# Side-chain swaps in a minibinder against FliJ

Our starting design is a 76-residue minibinder, two helices joined by a loop, which lies along a helical face of the flagellar protein FliJ from Bacillaceae.

The target sequence: MSVRRGRLEKLLVVKKAEKDQASSEYQTAISQFETEGQTLYELLKKKEQLDEVLQVSLQTGIPIETLKQQQFFMGNLEKNLLHQQKKVSHARAFMNLKEEKLKEQSVECKKYEVLDNKEKLYWKQNDLKVEATFIDELSILQYSQHTNR

The starting binder: GKGKKKSKKNRKKRRVLIAKLQIILKRIRSLFRELRRDIFFNPGGPDSDKKLEYIRRRLRKIQKQFRKALKELAKI

On the binder's first helix, L21, Q22 and L25 cover the target's L54, Q55 and L58. Further along, the binder's R29, F32 and R36 face a charged stretch that includes the target's K47, E48 and D51. The loop reaches the target's L40, Q85 and R92. The second helix then runs back past the target's L82, E78, Q71, L67 and I64.

Every structure and binding effect we discuss is computed, and however believable, none has been measured. Each step makes one swap in the binder and compares it with the best design so far, which we call the template.

## L70Y

We begin on the second helix with L70Y, and predicted affinity falls. The leucine rests against the target's L67 and Q71, whereas the tyrosine variant cannot be placed reliably on the target. A larger ring with a polar tip may fit poorly where a compact, greasy side chain sits. We keep the leucine.

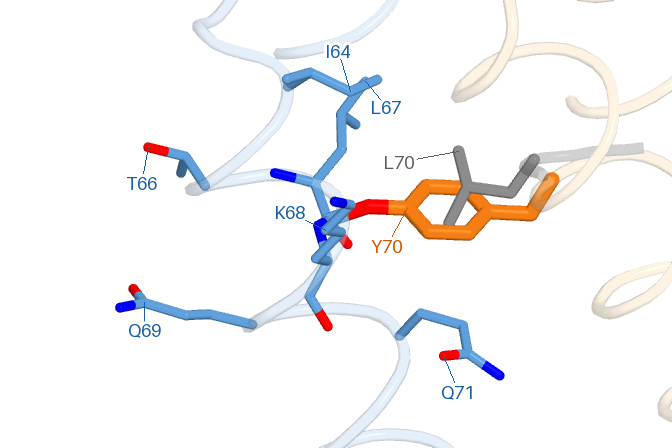
L70Y near the target's L67 and Q71, with the old side chain in gray, the new one in orange and target residues in blue. Here and below, any dashes link polar atoms that lie close in one sampled model; only those that persist from model to model count as bonds in the text.

## F32Y

For F32Y, on the first helix, the predicted effect is negative. The phenylalanine lies against the target's K47, E78 and L81, and with tyrosine the binding arrangement becomes uncertain. The only addition is a hydroxyl, so perhaps there is little room for a longer side chain here. The template is unchanged.

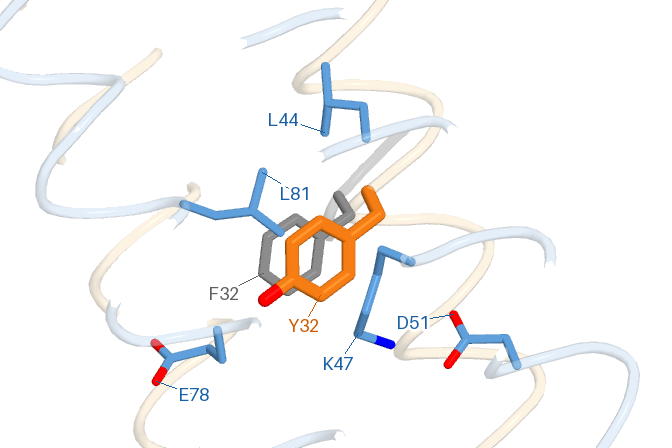
F32Y with the target's K47, D51, E78 and L81.

## Q22G

With Q22G, computed binding goes down. The first-helix glutamine leans on the target's L58, and the glycine variant has no dependable pose. Glycine removes the side chain and also tends to destabilize a helix, so either effect could be responsible. Q22 stays.

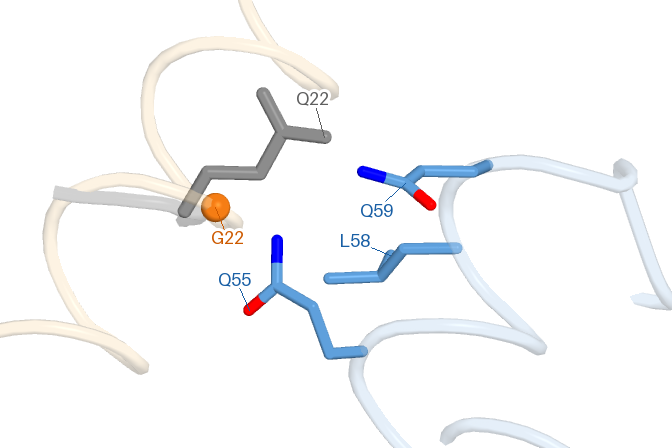
Q22G beside the target's Q55, L58 and Q59.

## G1M

At the binder's N-terminus we have G1M, and predicted affinity rises. Neither glycine nor methionine makes a lasting contact with the target, so the contacts do not explain the gain. M1 goes into the template.

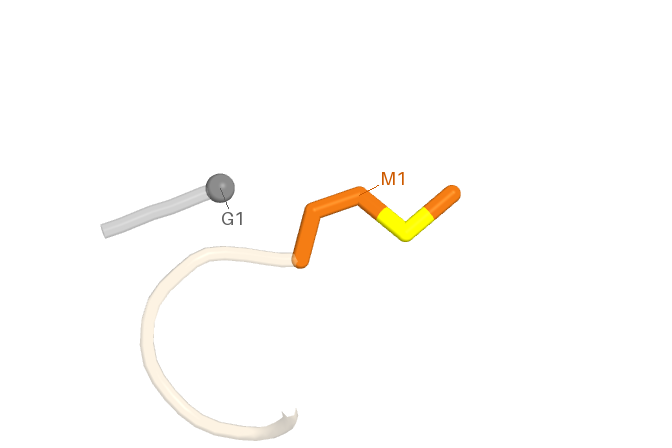
G1M, with no target residue near enough to be drawn.

## L25Q

Back on the first helix, L25Q makes computed binding go up. The leucine sits against the target's L54 and Q55. Glutamine keeps that packing and adds a hydrogen bond to the backbone of the target's D51. One helical turn away, the binder's R29 gains a salt bridge to the target's E48.

This spot lies where a hydrophobic patch meets polar surface. Glutamine probably suits it because its carbon stem can pack while its amide makes hydrogen bonds. The template now carries M1 and Q25.

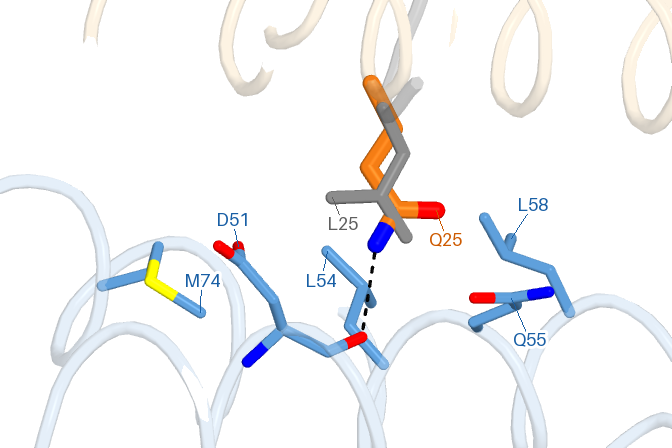
L25Q among the target's D51, L54, Q55 and L58.

## Q63K

On the second helix, Q63K has a negative predicted effect. The glutamine hydrogen-bonds to the target's E78. Lysine lies against E78, forms a salt bridge with it and hydrogen-bonds to the target's Q71, which sounds like a good trade.

But look along the helix. The binder's L59 loses the target's L82, and the binder's R67 and L70 lose their packing against Q71. The local gain seems to come at the expense of how the whole helix sits. We stay with glutamine.

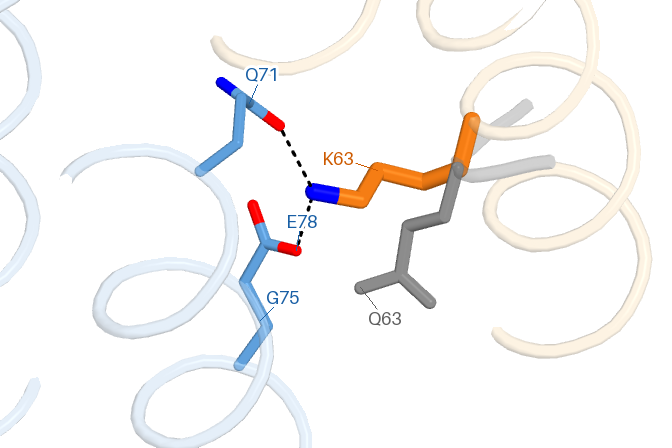
Q63K with the target's Q71, G75 and E78.

## R29F

Predicted affinity falls sharply with R29F. In the template, this first-helix arginine forms salt bridges with the target's E48 and D51, rests against D51 and hydrogen-bonds to Q55. The phenylalanine variant finds no convincing placement. A nonpolar ring offers neither charge nor hydrogen-bond donors to this acidic patch, which is the likely reason. R29 remains.

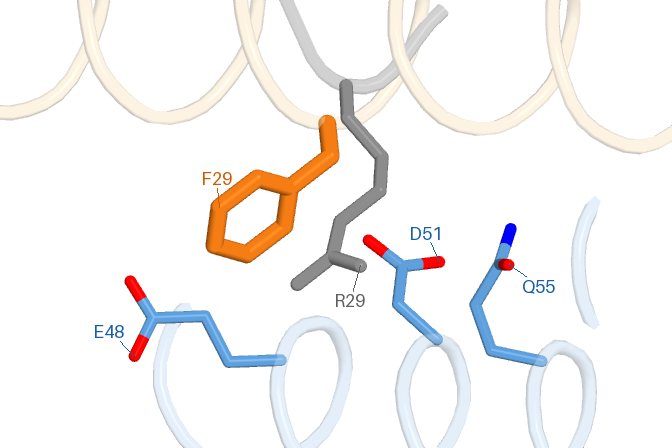
R29F facing the target's E48, D51 and Q55.

## Q63E

We return to position 63 with Q63E, and computed binding goes down a long way. Glutamine's amide donates a hydrogen bond to the target's E78, but with glutamate the pose is no longer trustworthy. The two side chains have almost the same shape, which points to chemistry: a donor has become a negative charge beside another negative charge. The swap is dropped.

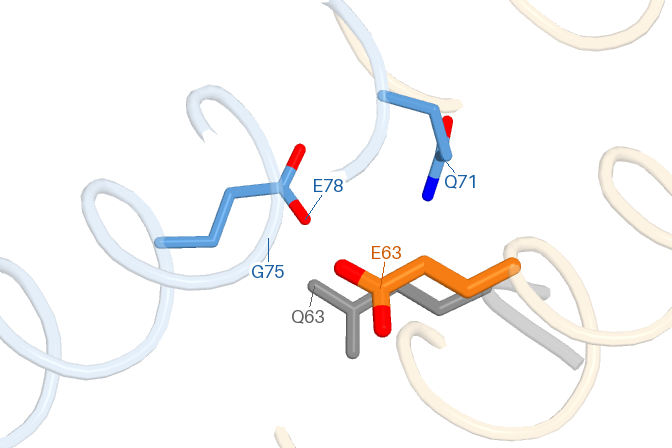
Q63E near the target's Q71, G75 and E78.

## N42P

In the loop, N42P leaves predicted affinity about level. The asparagine makes a hydrogen bond to the target's R92 that involves the backbone, while proline simply rests against R92. One kind of contact appears to make up for the other. With no clear gain, the template keeps N42.

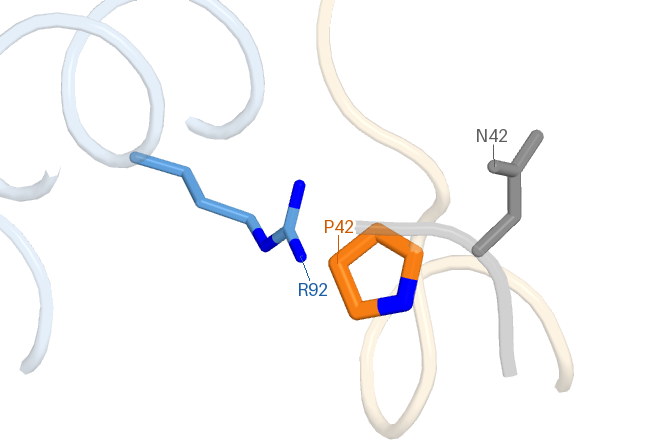
N42P beside the target's R92.

## Q63L

The predicted effect of Q63L is strongly negative. Leucine cannot reproduce the glutamine's hydrogen bond to the target's E78, and the variant has no well-defined position on the target. Taken with lysine and glutamate, this suggests that the site prefers a side chain that is polar but uncharged. Again we keep Q63.

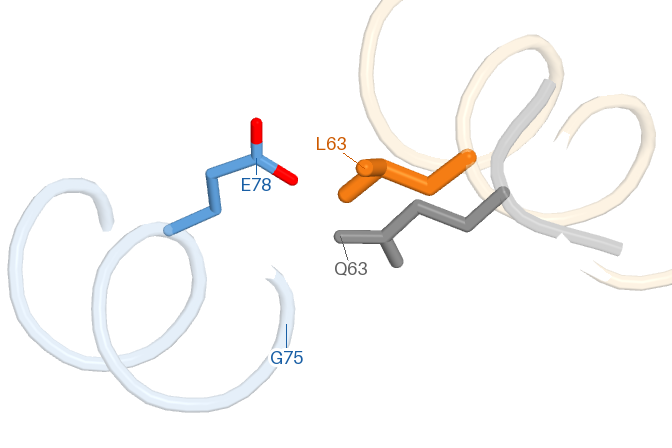
Q63L with the target's G75 and E78.

## I18K

Toward the start of the first helix, I18K sends computed binding down. In this template the isoleucine packs against the target's L58, whereas lysine only grazes L58 and G61. The binder's R29 also loses its salt bridge to the target's E48. A flexible, charged side chain is probably a poorer cover for leucine, and the loosening may travel along the helix. I18 stays.

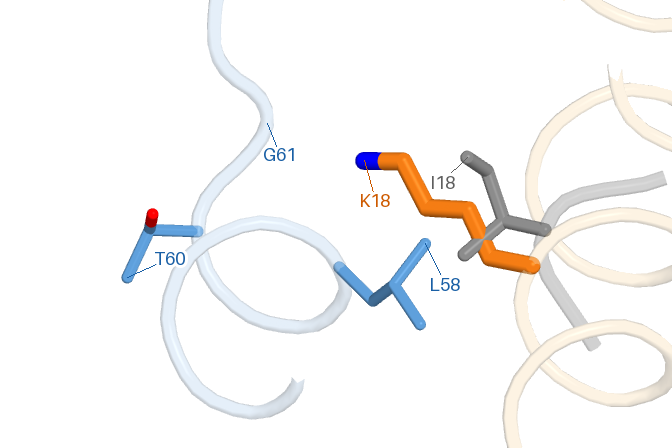
I18K near the target's L58, T60 and G61.

## F66V

With F66V on the second helix, predicted affinity falls steeply. The phenylalanine spans the target's L54 and Q71, and the valine variant cannot be positioned with confidence. Valine is still hydrophobic, but it is probably too short to bridge that gap, and it is also less at home in a helix. We retain the ring.

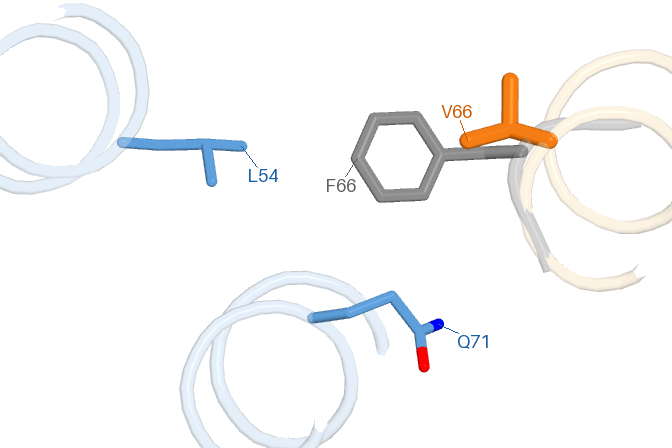
F66V with the target's L54 and Q71, the variant laid onto the earlier design's pose.

## R56F

Earlier on the same helix comes R56F, whose predicted effect is large and negative. The arginine rests on the target's L82, and phenylalanine extends that contact to L81 and Q85.

The losses appear on the binder's first helix. There, I18 leaves the target's L58, Q25 stops packing against the target's Q55, and R29 loses its salt bridge to the target's D51. The ring may win its local fit by pulling the rest of the binder out of place. R56 is kept.

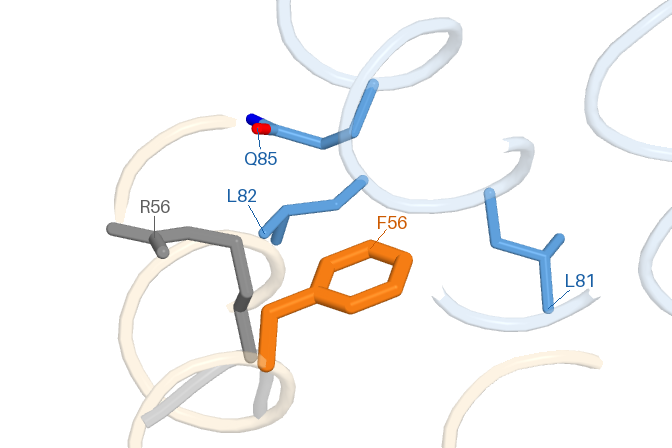
R56F with the target's L81, L82 and Q85, the old binder laid onto the new pose.

## F32E

When we make F32E, computed binding goes down heavily. The ring's contacts with the target's K47, E78 and L81 give way to an uncertain pose. Glutamate might in principle pair with K47, but the target's E48, D51 and E78 are all nearby, and repulsion plausibly dominates. The template does not change.

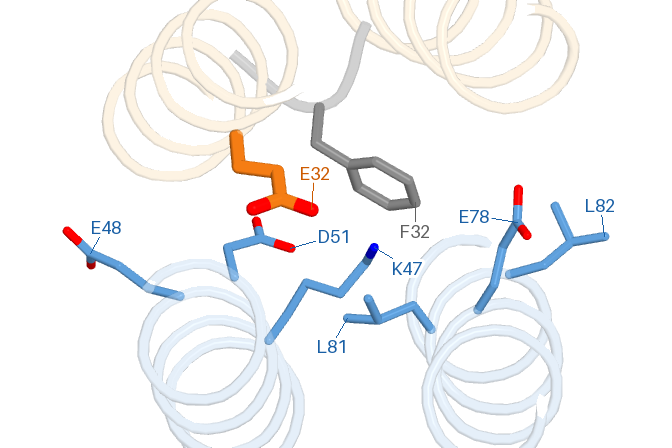
F32E among the target's K47, E48, D51, E78 and L81.

## F32T

At the same position, F32T makes predicted affinity rise. Threonine keeps the contact with the target's K47, gives up E78 and L81, and now touches E48. The whole pose shifts. The binder's Q25 gains a further hydrogen bond to the target's D51, while its L35 and R36 settle against the target's L44 and K45, respectively. In exchange, the binder's I18 leaves the target's L58, and R29 loses its salt bridges to E48 and D51.

Tyrosine is larger, glutamate is charged, and threonine is neither. A reasonable inference is that a small, neutral side chain lets the first helix reseat more favorably. T32 joins M1 and Q25 in the template.

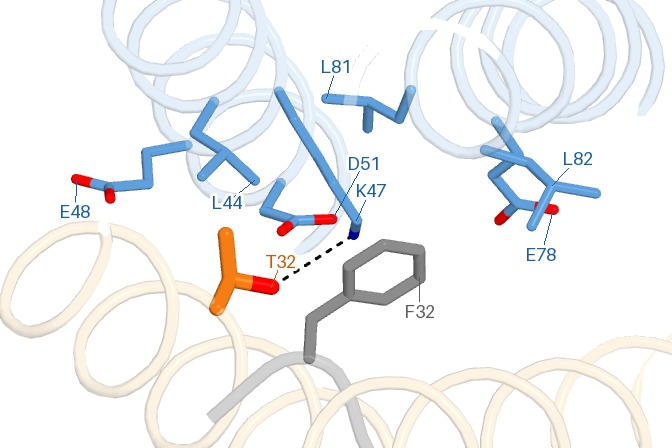
F32T with the target's L44, K47, E48, E78 and L81.

## Q63K with T32 in place

On this template we repeat Q63K, and the predicted effect is strongly negative. The glutamine now rests against the target's E78 without its earlier hydrogen bond, and the lysine variant yields no reliable pose. In the shifted arrangement, the binder's R67 already pairs with E78 and the target's K47 is close, so another positive charge may be unwelcome. Q63 stays.

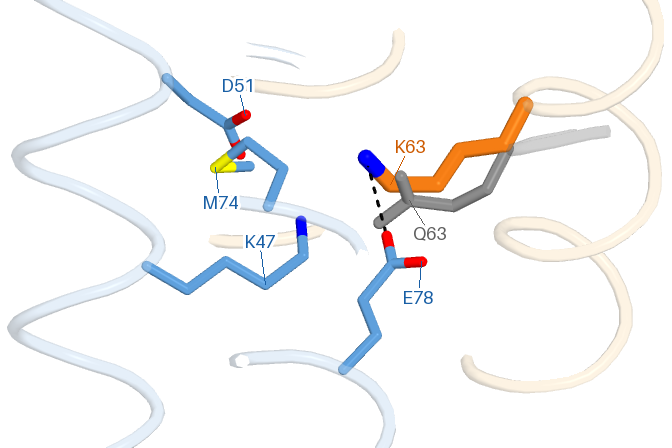
Q63K near the target's K47, D51, M74 and E78.

## G44P

In the loop, G44P makes computed binding go down markedly. The glycine only brushes the target's N96, so direct contact hardly explains why the proline variant has no settled pose. Glycine allows backbone angles that proline forbids, and the loop may need them to present its other residues to the target. We keep G44.

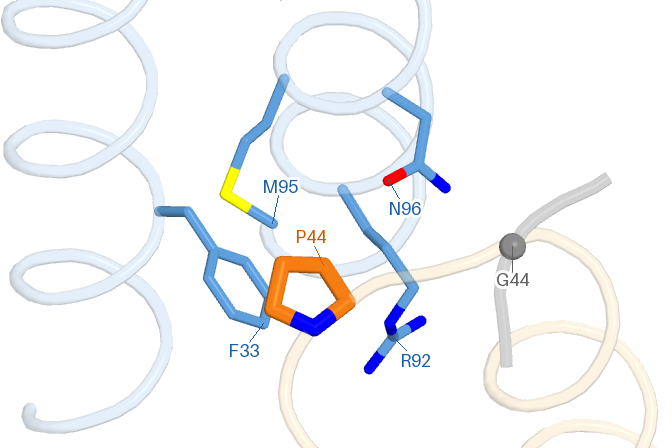
G44P near the target's F33, R92, M95 and N96, the variant laid onto the earlier design's pose.

## The design with G1M, L25Q and F32T

The best design overall carries G1M, L25Q and F32T. Its predicted binding is far better than that of the starting design, and its interface is modelled with confidence.

Its sequence: MKGKKKSKKNRKKRRVLIAKLQIIQKRIRSLTRELRRDIFFNPGGPDSDKKLEYIRRRLRKIQKQFRKALKELAKI

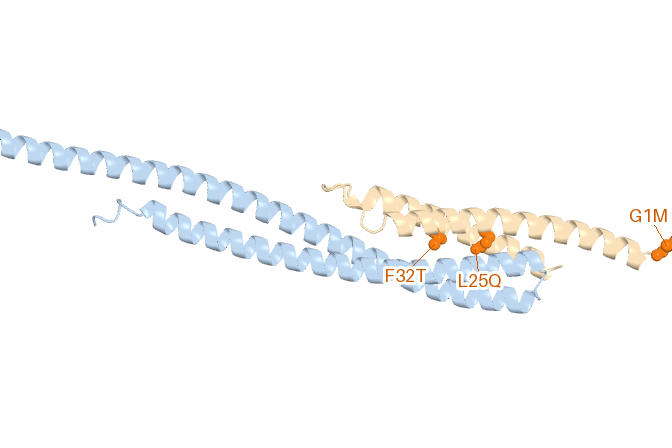
The whole final complex, with the target in pale blue, the binder in pale orange and the side chains that differ from the start as orange spheres.

So what does this target want? At one end of the site, the predictions favor hydrophobic cover for the target's L54, L58, I64 and L67, supplied by binder residues such as L21, F66, L70 and L73. Size matters here: they prefer phenylalanine to valine at binder position 66, and leucine to tyrosine at 70. They also prefer glutamine to glycine at 22.

In the charged middle, they favor glutamine at binder position 25, which both packs and hydrogen-bonds to the target's D51. They also favor a small, neutral threonine at 32, an uncharged amide at 63, and arginine over phenylalanine at 29 and 56. The binder's R36 and R67 supply salt bridges to the target's E48 and E78, though neither was varied.

At the other end, the binder's I39 and F40 cover the target's surface from F33 to L44, and the loop and the binder's D49 engage the target's R92. The predictions tolerate proline at binder position 42 but favor glycine at 44.

They argue against acidic side chains at binder positions 32 and 63, against lysine at 18 or 63, and against leucine at 63. They also warn against judging a swap by its own contacts, because what one side chain gains can be lost elsewhere along the helices.